The target was an F-box associated domain-containing protein from Caenorhabditis remanei.

Target sequence: MDGREIMMFKSSLTSNNIDTFLKHWLAGGSPRLKLFSAKTINFDLDALFADINVVFVEGLRQYTSPFQIKYRFSFGYDLRREDGVTATVFYRPDGETIIAVWPEIVCYC

Starting minibinder: SNYTDEEVLEALLKLMEKYFGDKAKKAVKAIKKNGKLTKEKLKKGNIKLFLKVGKDTLMIKMSKDDFEDIMKGNVDEADEAIAAALMLLAMAN

A model of the two together, with the target as the first chain:
Amino acid sequence: MDGREIMMFKSSLTSNNIDTFLKHWLAGGSPRLKLFSAKTINFDLDALFADINVVFVEGLRQYTSPFQIKYRFSFGYDLRREDGVTATVFYRPDGETIIAVWPEIVCYC
Amino acid sequence: SNYTDEEVLEALLKLMEKYFGDKAKKAVKAIKKNGKLTKEKLKKGNIKLFLKVGKDTLMIKMSKDDFEDIMKGNVDEADEAIAAALMLLAMAN
Repeated sequence: MDGREIMMFKSSLTSNNIDTFLKHWLAGGSPRLKLFSAKTINFDLDALFADINVVFVEGLRQYTSPFQIKYRFSFGYDLRREDGVTATVFYRPDGETIIAVWPEIVCYC
Repeated sequence: SNYTDEEVLEALLKLMEKYFGDKAKKAVKAIKKNGKLTKEKLKKGNIKLFLKVGKDTLMIKMSKDDFEDIMKGNVDEADEAIAAALMLLAMAN
């Protein structure tokens, strides 16, 4: 089992704070992060993806974390790092924001 | 576990200092003064850490091997995510 799962309950955490965390991840930080979730106050989709290129994808998908947390979601915002690692960001009606990092594909070249 | 809650907390504070240096100074003080850490074993030897600061809580799940590496100071870029989350936990309201 390899990876990190992080869940944060903080009364002042904002979508802007998560945007900063996403930028850290996109720059190559947190290379073994698999799942991050956080409750937010005053959820703001524009702030969440400020200065981040995302691809909106519709369709039912399921993510199972290394520690067996399962999510199903009908849409999400896909991110790709320069090294090819992908993640999906989705949120719940209460403003909980989830970053799910997909498993890497091992090249057999 | 071979480690007390205080020893685990100190290892996390060292992780913050490693990745954020002087920027972590205030956050480290706040967590050291007000933080309460609890460790739980999960299935297959995995570890769950809870760090509570006031009414805020950070929960981290990792493998036993990754936990042991952090405790021994054998950290890599993967542990930077934990340090970043600790910085978020320490932010003032």

All structures and outcomes here came from computational predictions assessed at the interface, not from measurements.

## Candidate 1: M59->V

M59, on the binder's third strand, made a backbone hydrogen bond with target M7 and lay against its side chain. The thing to know about M59->V is that it weakened the predicted interaction, so it was dropped. Valine kept the backbone bond but touched target F9 instead, perhaps a poor trade for methionine's longer reach.

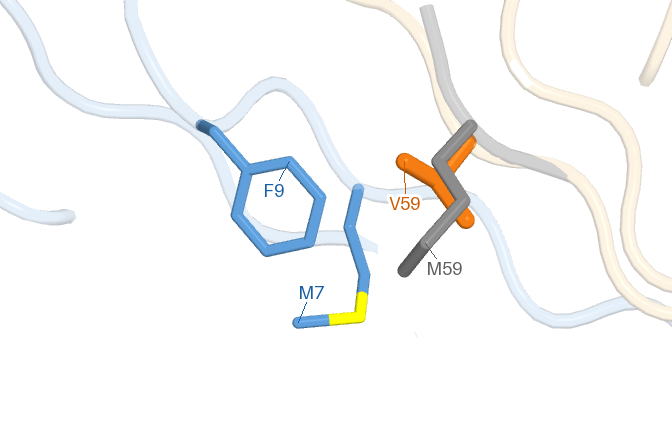
M59->V with target M7 and F9; in close-ups the old side chain is gray, the new one orange and target residues blue. These views use one predicted model apiece and draw its polar contacts as dashes; only those that persist from model to model count as bonds in the text.

## Candidate 2: D56->Y

D56, on the same strand, formed a salt bridge with target K10. Summary for D56->Y: a large predicted setback. No reliable bound arrangement emerged. The charge pairing was gone, and the bulky ring may not have fitted.

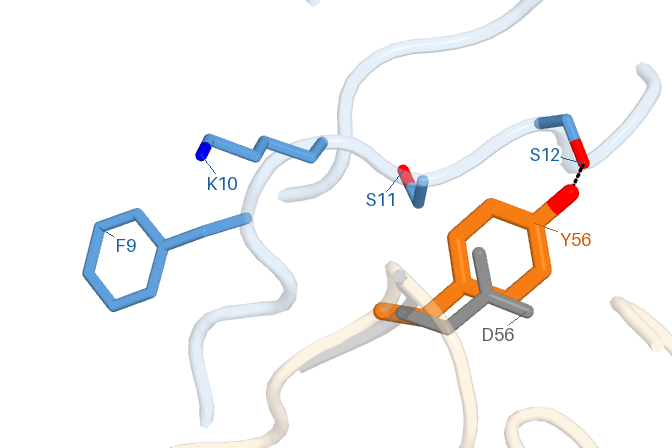
D56->Y with target F9, K10, S11 and S12.

## Candidate 3: D56->V and A84->L

This candidate also replaced the partner of target K10, along with A84, which touched target F21 from the binder's fourth helix. With D56->V and A84->L in place, predicted binding was stronger, making this the best design so far. V56 met target M8 and S11, while L84 reached both F21 and H24. Added nonpolar contact probably helped, although neither replacement could be credited alone. The salt bridge at position 56 was evidently dispensable here.

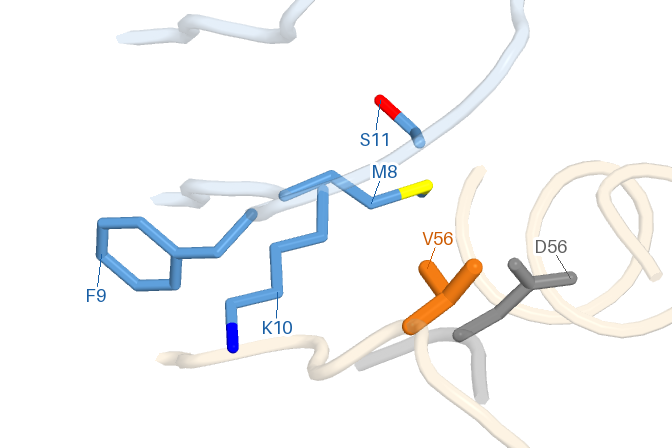
D56->V with target M8, F9, K10 and S11.

## Candidate 4: T57->S, I60->T and A81->I

On the binder's strand, T57 was backbone-bonded to target F9 and I60 grazed E5 and I6. Helical A81 touched target S30. For the variant with T57->S, I60->T and A81->I, predicted affinity fell sharply. S57 kept its contacts, T60 hydrogen-bonded to the backbone of target E5, and I81 reached R4, I6, F21 and S30. Binder V56, however, lost target M8. A less hydrophobic strand or an awkward branched residue in the helix could have been responsible.

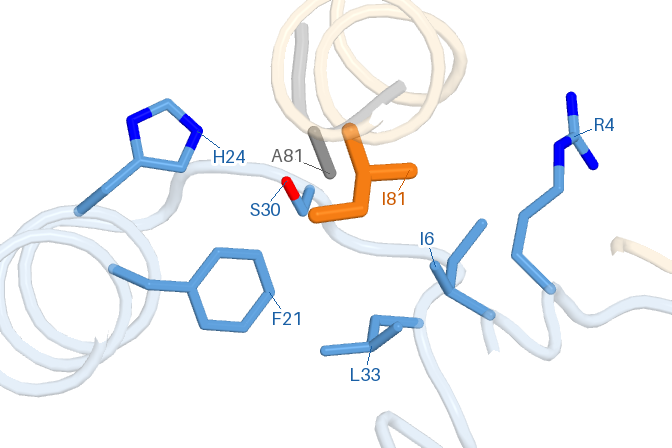
A81->I with target R4, I6, F21, H24, S30 and L33.

## Candidate 5: K55->I, L58->R and D76->N

Loop residue K55 brushed target F9 and K10, strand residue L58 lightly touched I6, M7 and M8, and loop residue D76 paired with target R32. Applied together, K55->I, L58->R and D76->N were predicted to be highly detrimental. The complex could not be modelled with confidence. Placing arginine among hydrophobic side chains was a plausible cause, though the other replacements may have contributed.

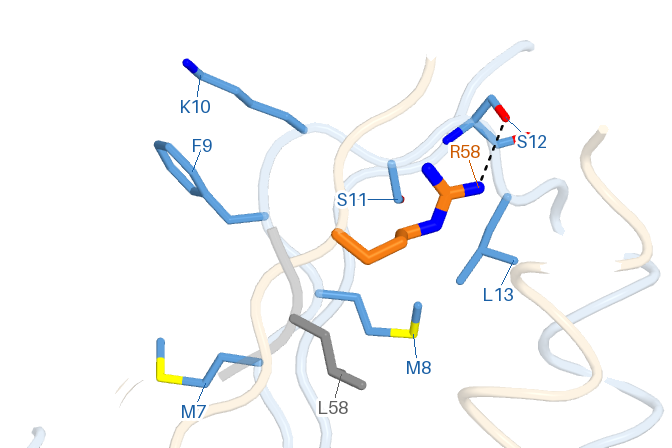
L58->R with target M7 through L13.

## Candidate 6: D79->E, E80->R and L88->V

D79, just before the binder's fourth helix, paired with target R4. Within that helix, E80 touched target H24, and L88 touched L13 and N17. The combination of D79->E, E80->R and L88->V weakened the predicted interaction. E79 bridged target R4 and R32, R80 stayed against H24, and V88 met M8 and L13 but not N17. The extra salt bridge may have been outweighed by the charge reversal or by valine's smaller size and poorer helix propensity.

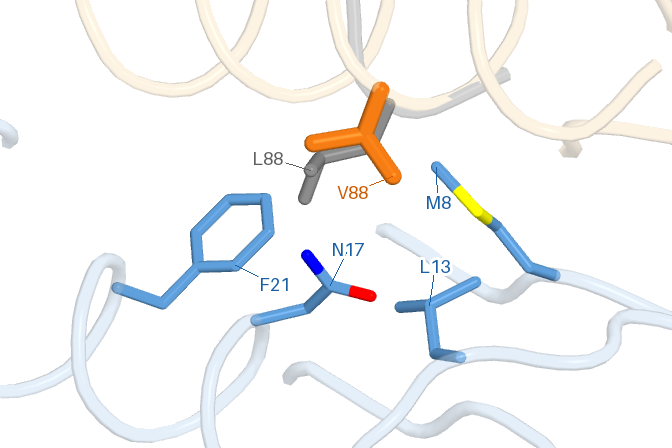
L88->V with target M8, L13, N17 and F21.

## Candidate 7: L58->A

Binder L58 had only glancing contact with target I6, M7 and M8. Summary for L58->A: a major predicted setback. Alanine touched target M8, but binder V56 lost that contact and binder A78 lost a backbone bond to target R4. Leucine probably supplied hydrophobic bulk that supported the surrounding interface, a role neither alanine nor arginine would fill.

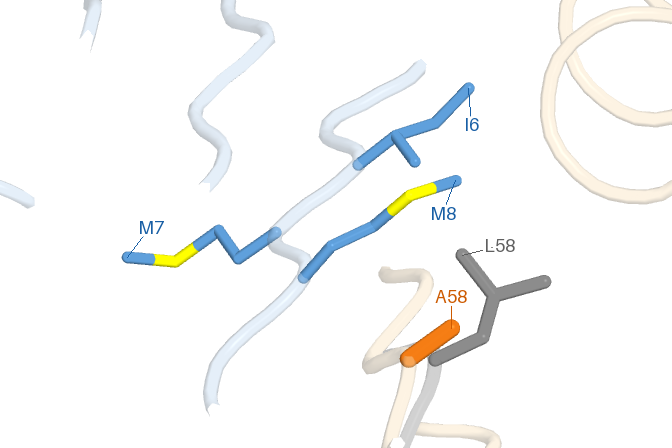
L58->A with target I6, M7 and M8.

## Candidate 8: M62->F

M62, late in the binder's third strand, skimmed target G3 and F67. With M62->F in place, modelled binding was weaker. The ring only brushed target G3, R4 and F67, and binder D66 no longer rested against R4. A rigid ring may have fitted less well than flexible methionine.

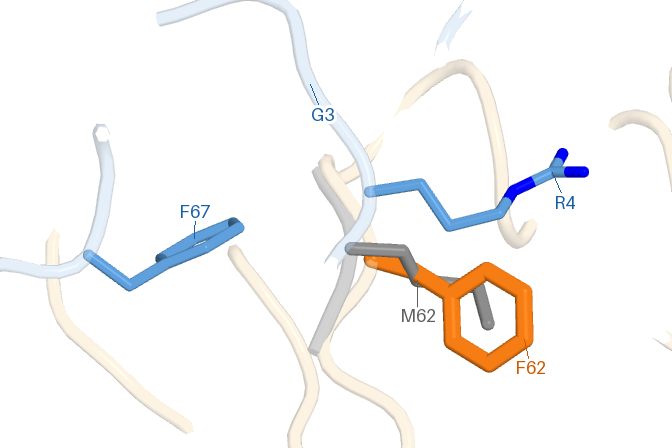
M62->F with target G3, R4 and F67.

## Candidate 9: M59->V, A78->V and L89->F

In the best design so far, M59 touched target M7 and F9. Loop residue A78 made a backbone bond to target R4 and touched P31 and R32, while helical L89 grazed M8. For the variant with M59->V, A78->V and L89->F, predicted affinity rose, and all three were carried forward.

V59 retained methionine's contacts, V78 kept only target P31, and both F89 and binder L58 settled against target M8. Better burial of M8 was a plausible explanation, but no replacement was isolated in this background. M59->V had been unfavorable alone in the starting design, so it may simply have ridden along.

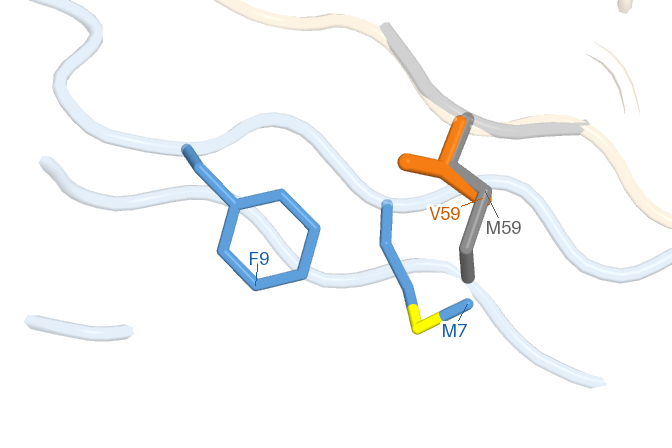
M59->V with target M7 and F9.

## Candidate 10: A81->L

A81, early in the binder's fourth helix, touched only target S30. Applied to this binder, A81->L was predicted to be beneficial, and it joined the best design so far. Leucine reached target F21, H24, W25, S30 and L33, apparently filling a largely hydrophobic pocket. The isoleucine in candidate 4 had not reached W25 or L33, suggesting that shape mattered, though its accompanying replacements clouded the comparison.

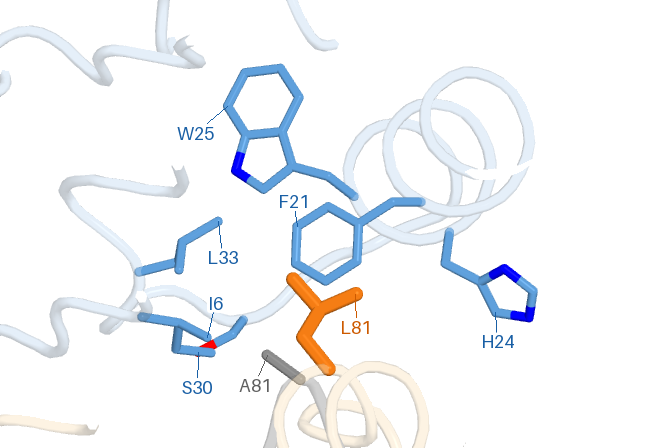
A81->L with target I6, F21, H24, W25, S30 and L33.

## Candidate 11: M62->K

Binder M62 now lay in light contact with target G3, R4 and F67. M62->K greatly weakened the predicted interaction, leaving no dependable model of the complex. A positive charge near target R4 may have been repelled. Together with the phenylalanine result, this suggested a preference for a flexible, uncharged side chain.

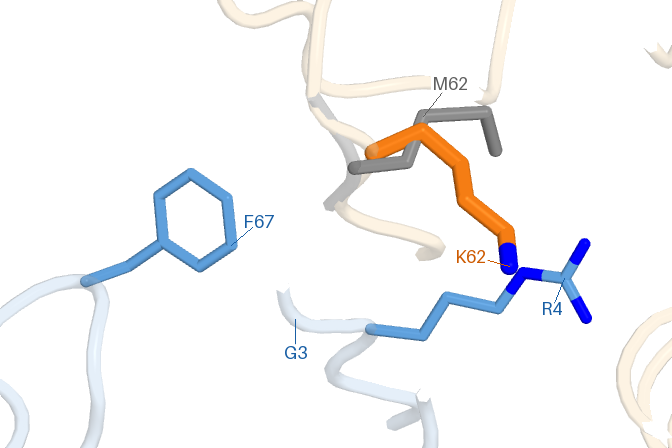
M62->K laid onto the earlier design's pose, with target G3, R4 and F67.

## Candidate 12: T57->E

Binder T57 was held to target F9 by a backbone hydrogen bond. Summary for T57->E: a predicted improvement, which became the best design so far. Glutamate kept that bond, lay along target F9 and K10, and formed a salt bridge with K10. Binder I60 also closed against target I6. The likely benefit was restoring a partner for K10 while retaining nonpolar V56.

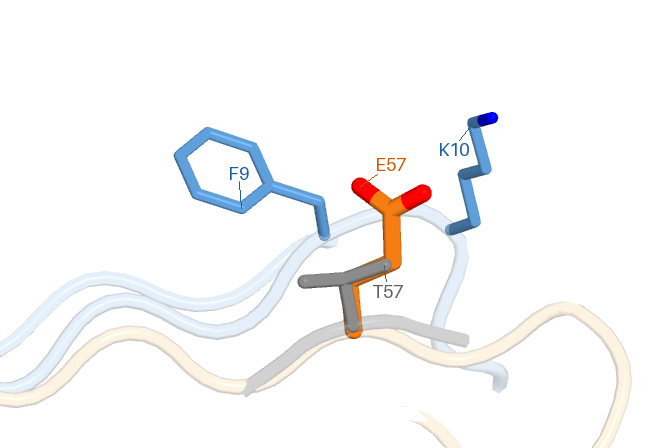
T57->E with target F9 and K10.

## Candidate 13: V59->I

Binder V59 was backbone-bonded to target M7 and rested against F9. With V59->I in place, predicted binding was weaker. Isoleucine made the same contacts, and binder A92 gained a backbone bond to target S12, so the contacts did not explain the decline.

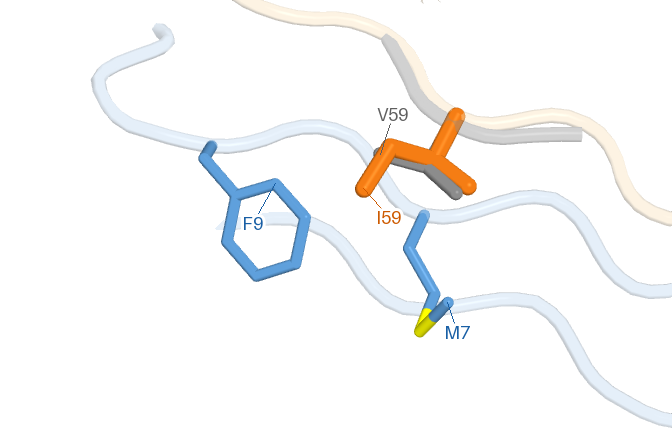
V59->I with target M7 and F9.

## Candidate 14: V59->L

The same valine, beside target M7 and F9, was replaced again. For the V59->L variant, expected affinity fell steeply. Leucine touched both side chains, but the binder shifted: its D79 lost bonds to target R4 and S30, and its E80 lost a hydrogen bond to H24. Leucine's branching may have disturbed the strand's seating. Size alone was an unlikely explanation, since methionine had outperformed valine in the starting design.

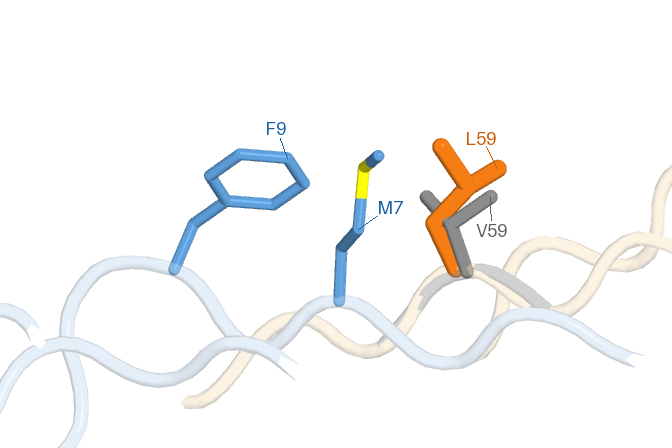
V59->L with target M7 and F9.

## Candidate 15: I60->T, D65->Q and I82->T

Binder I60 lay against target I6, and I82 against R4. D65, in the binder's third helix, had no consistent target contact. Together, I60->T, D65->Q and I82->T were predicted to be strongly detrimental. T60 bonded to the backbone of target E5, T82 moved to H24, and Q65 stayed clear of the target. The binder shifted, and its V56 lost target M8 and S11. Losing hydrophobic support was a likely cause. I60->T had also appeared in candidate 4, but was never tested alone.

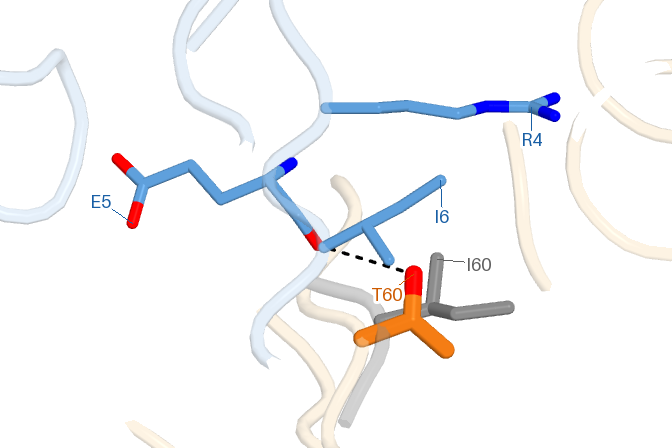
I60->T with target R4, E5 and I6.

## Candidate 16: A92->L

A92, at the end of the binder's fourth helix, touched target S11. A92->L weakened the predicted interaction. Leucine spread across target S11, S12 and L13, but this serine-rich loop probably offered little reward for added hydrophobic bulk.

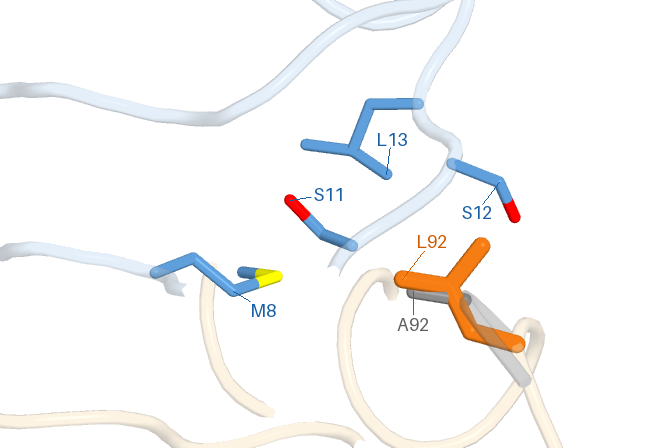
A92->L with target M8, S11, S12 and L13.

## Candidate 17: D66->N

D66, in the binder's third helix, formed salt bridges with target R4 and R32. Summary for D66->N: a large predicted setback. Asparagine kept only a hydrogen bond to R4. Binder D69 also lost its bridge to target R32, and binder V56 and I60 lost target M8 and I6. Because asparagine is nearly the same size as aspartate, the missing charge was the likely cause.

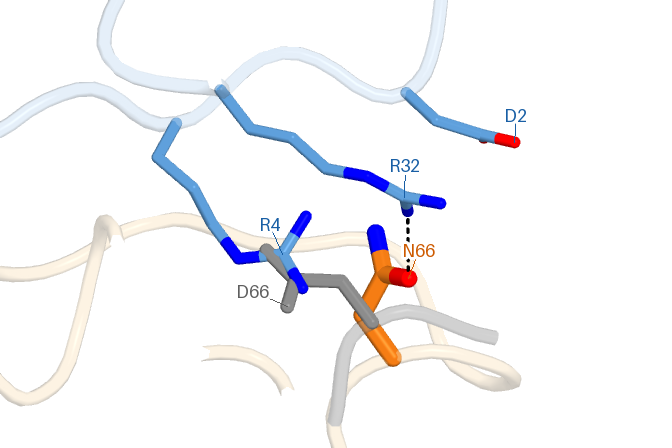
D66->N with target D2, R4 and R32.

## What the predictions favored

Candidate 12 was the best design overall, carrying D56->V, T57->E, M59->V, A78->V, A81->L, A84->L and L89->F. Its interface was confidently modelled, and its predicted binding was far stronger than that of the starting design.

Final sequence: SNYTDEEVLEALLKLMEKYFGDKAKKAVKAIKKNGKLTKEKLKKGNIKLFLKVGKVELVIKMSKDDFEDIMKGNVDEVDELIALALMLFAMAN

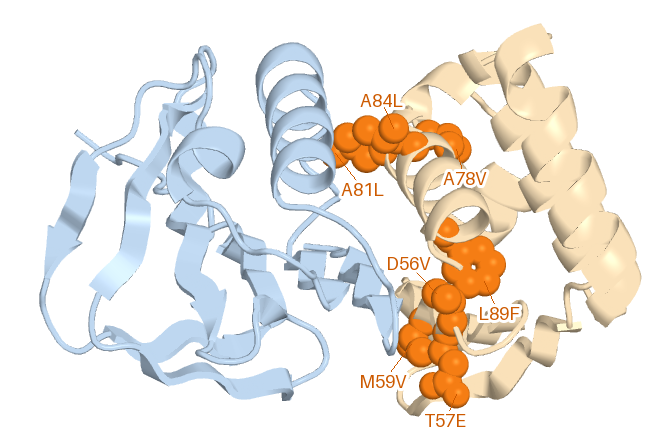
The final complex, with the target pale blue, the binder pale orange and side chains that differ from the start as orange spheres.

The predictions favored a binder strand whose positions 57, 59 and 61 paired backbones with target F9, M7 and E5. Nonpolar binder residues V56, L58, I60 and F89 covered target M8 and I6. On the helix, leucines at 81, 84 and 88 surrounded target F21, with L81 reaching the pocket by W25 and L33. Acidic residues suited the target's positive charges: binder E57 for K10, and binder D66, D69 and D79 for R4 and R32.

The predictions disfavored neutralizing binder position 66, shrinking 58, placing tyrosine at 56 or leucine at 92, and exchanging M62 for lysine or phenylalanine. In the later design, position 59 preferred valine to isoleucine and especially to leucine. Polar residues at 58, 60 and 82 also looked unfavorable, although they were tried only in combinations.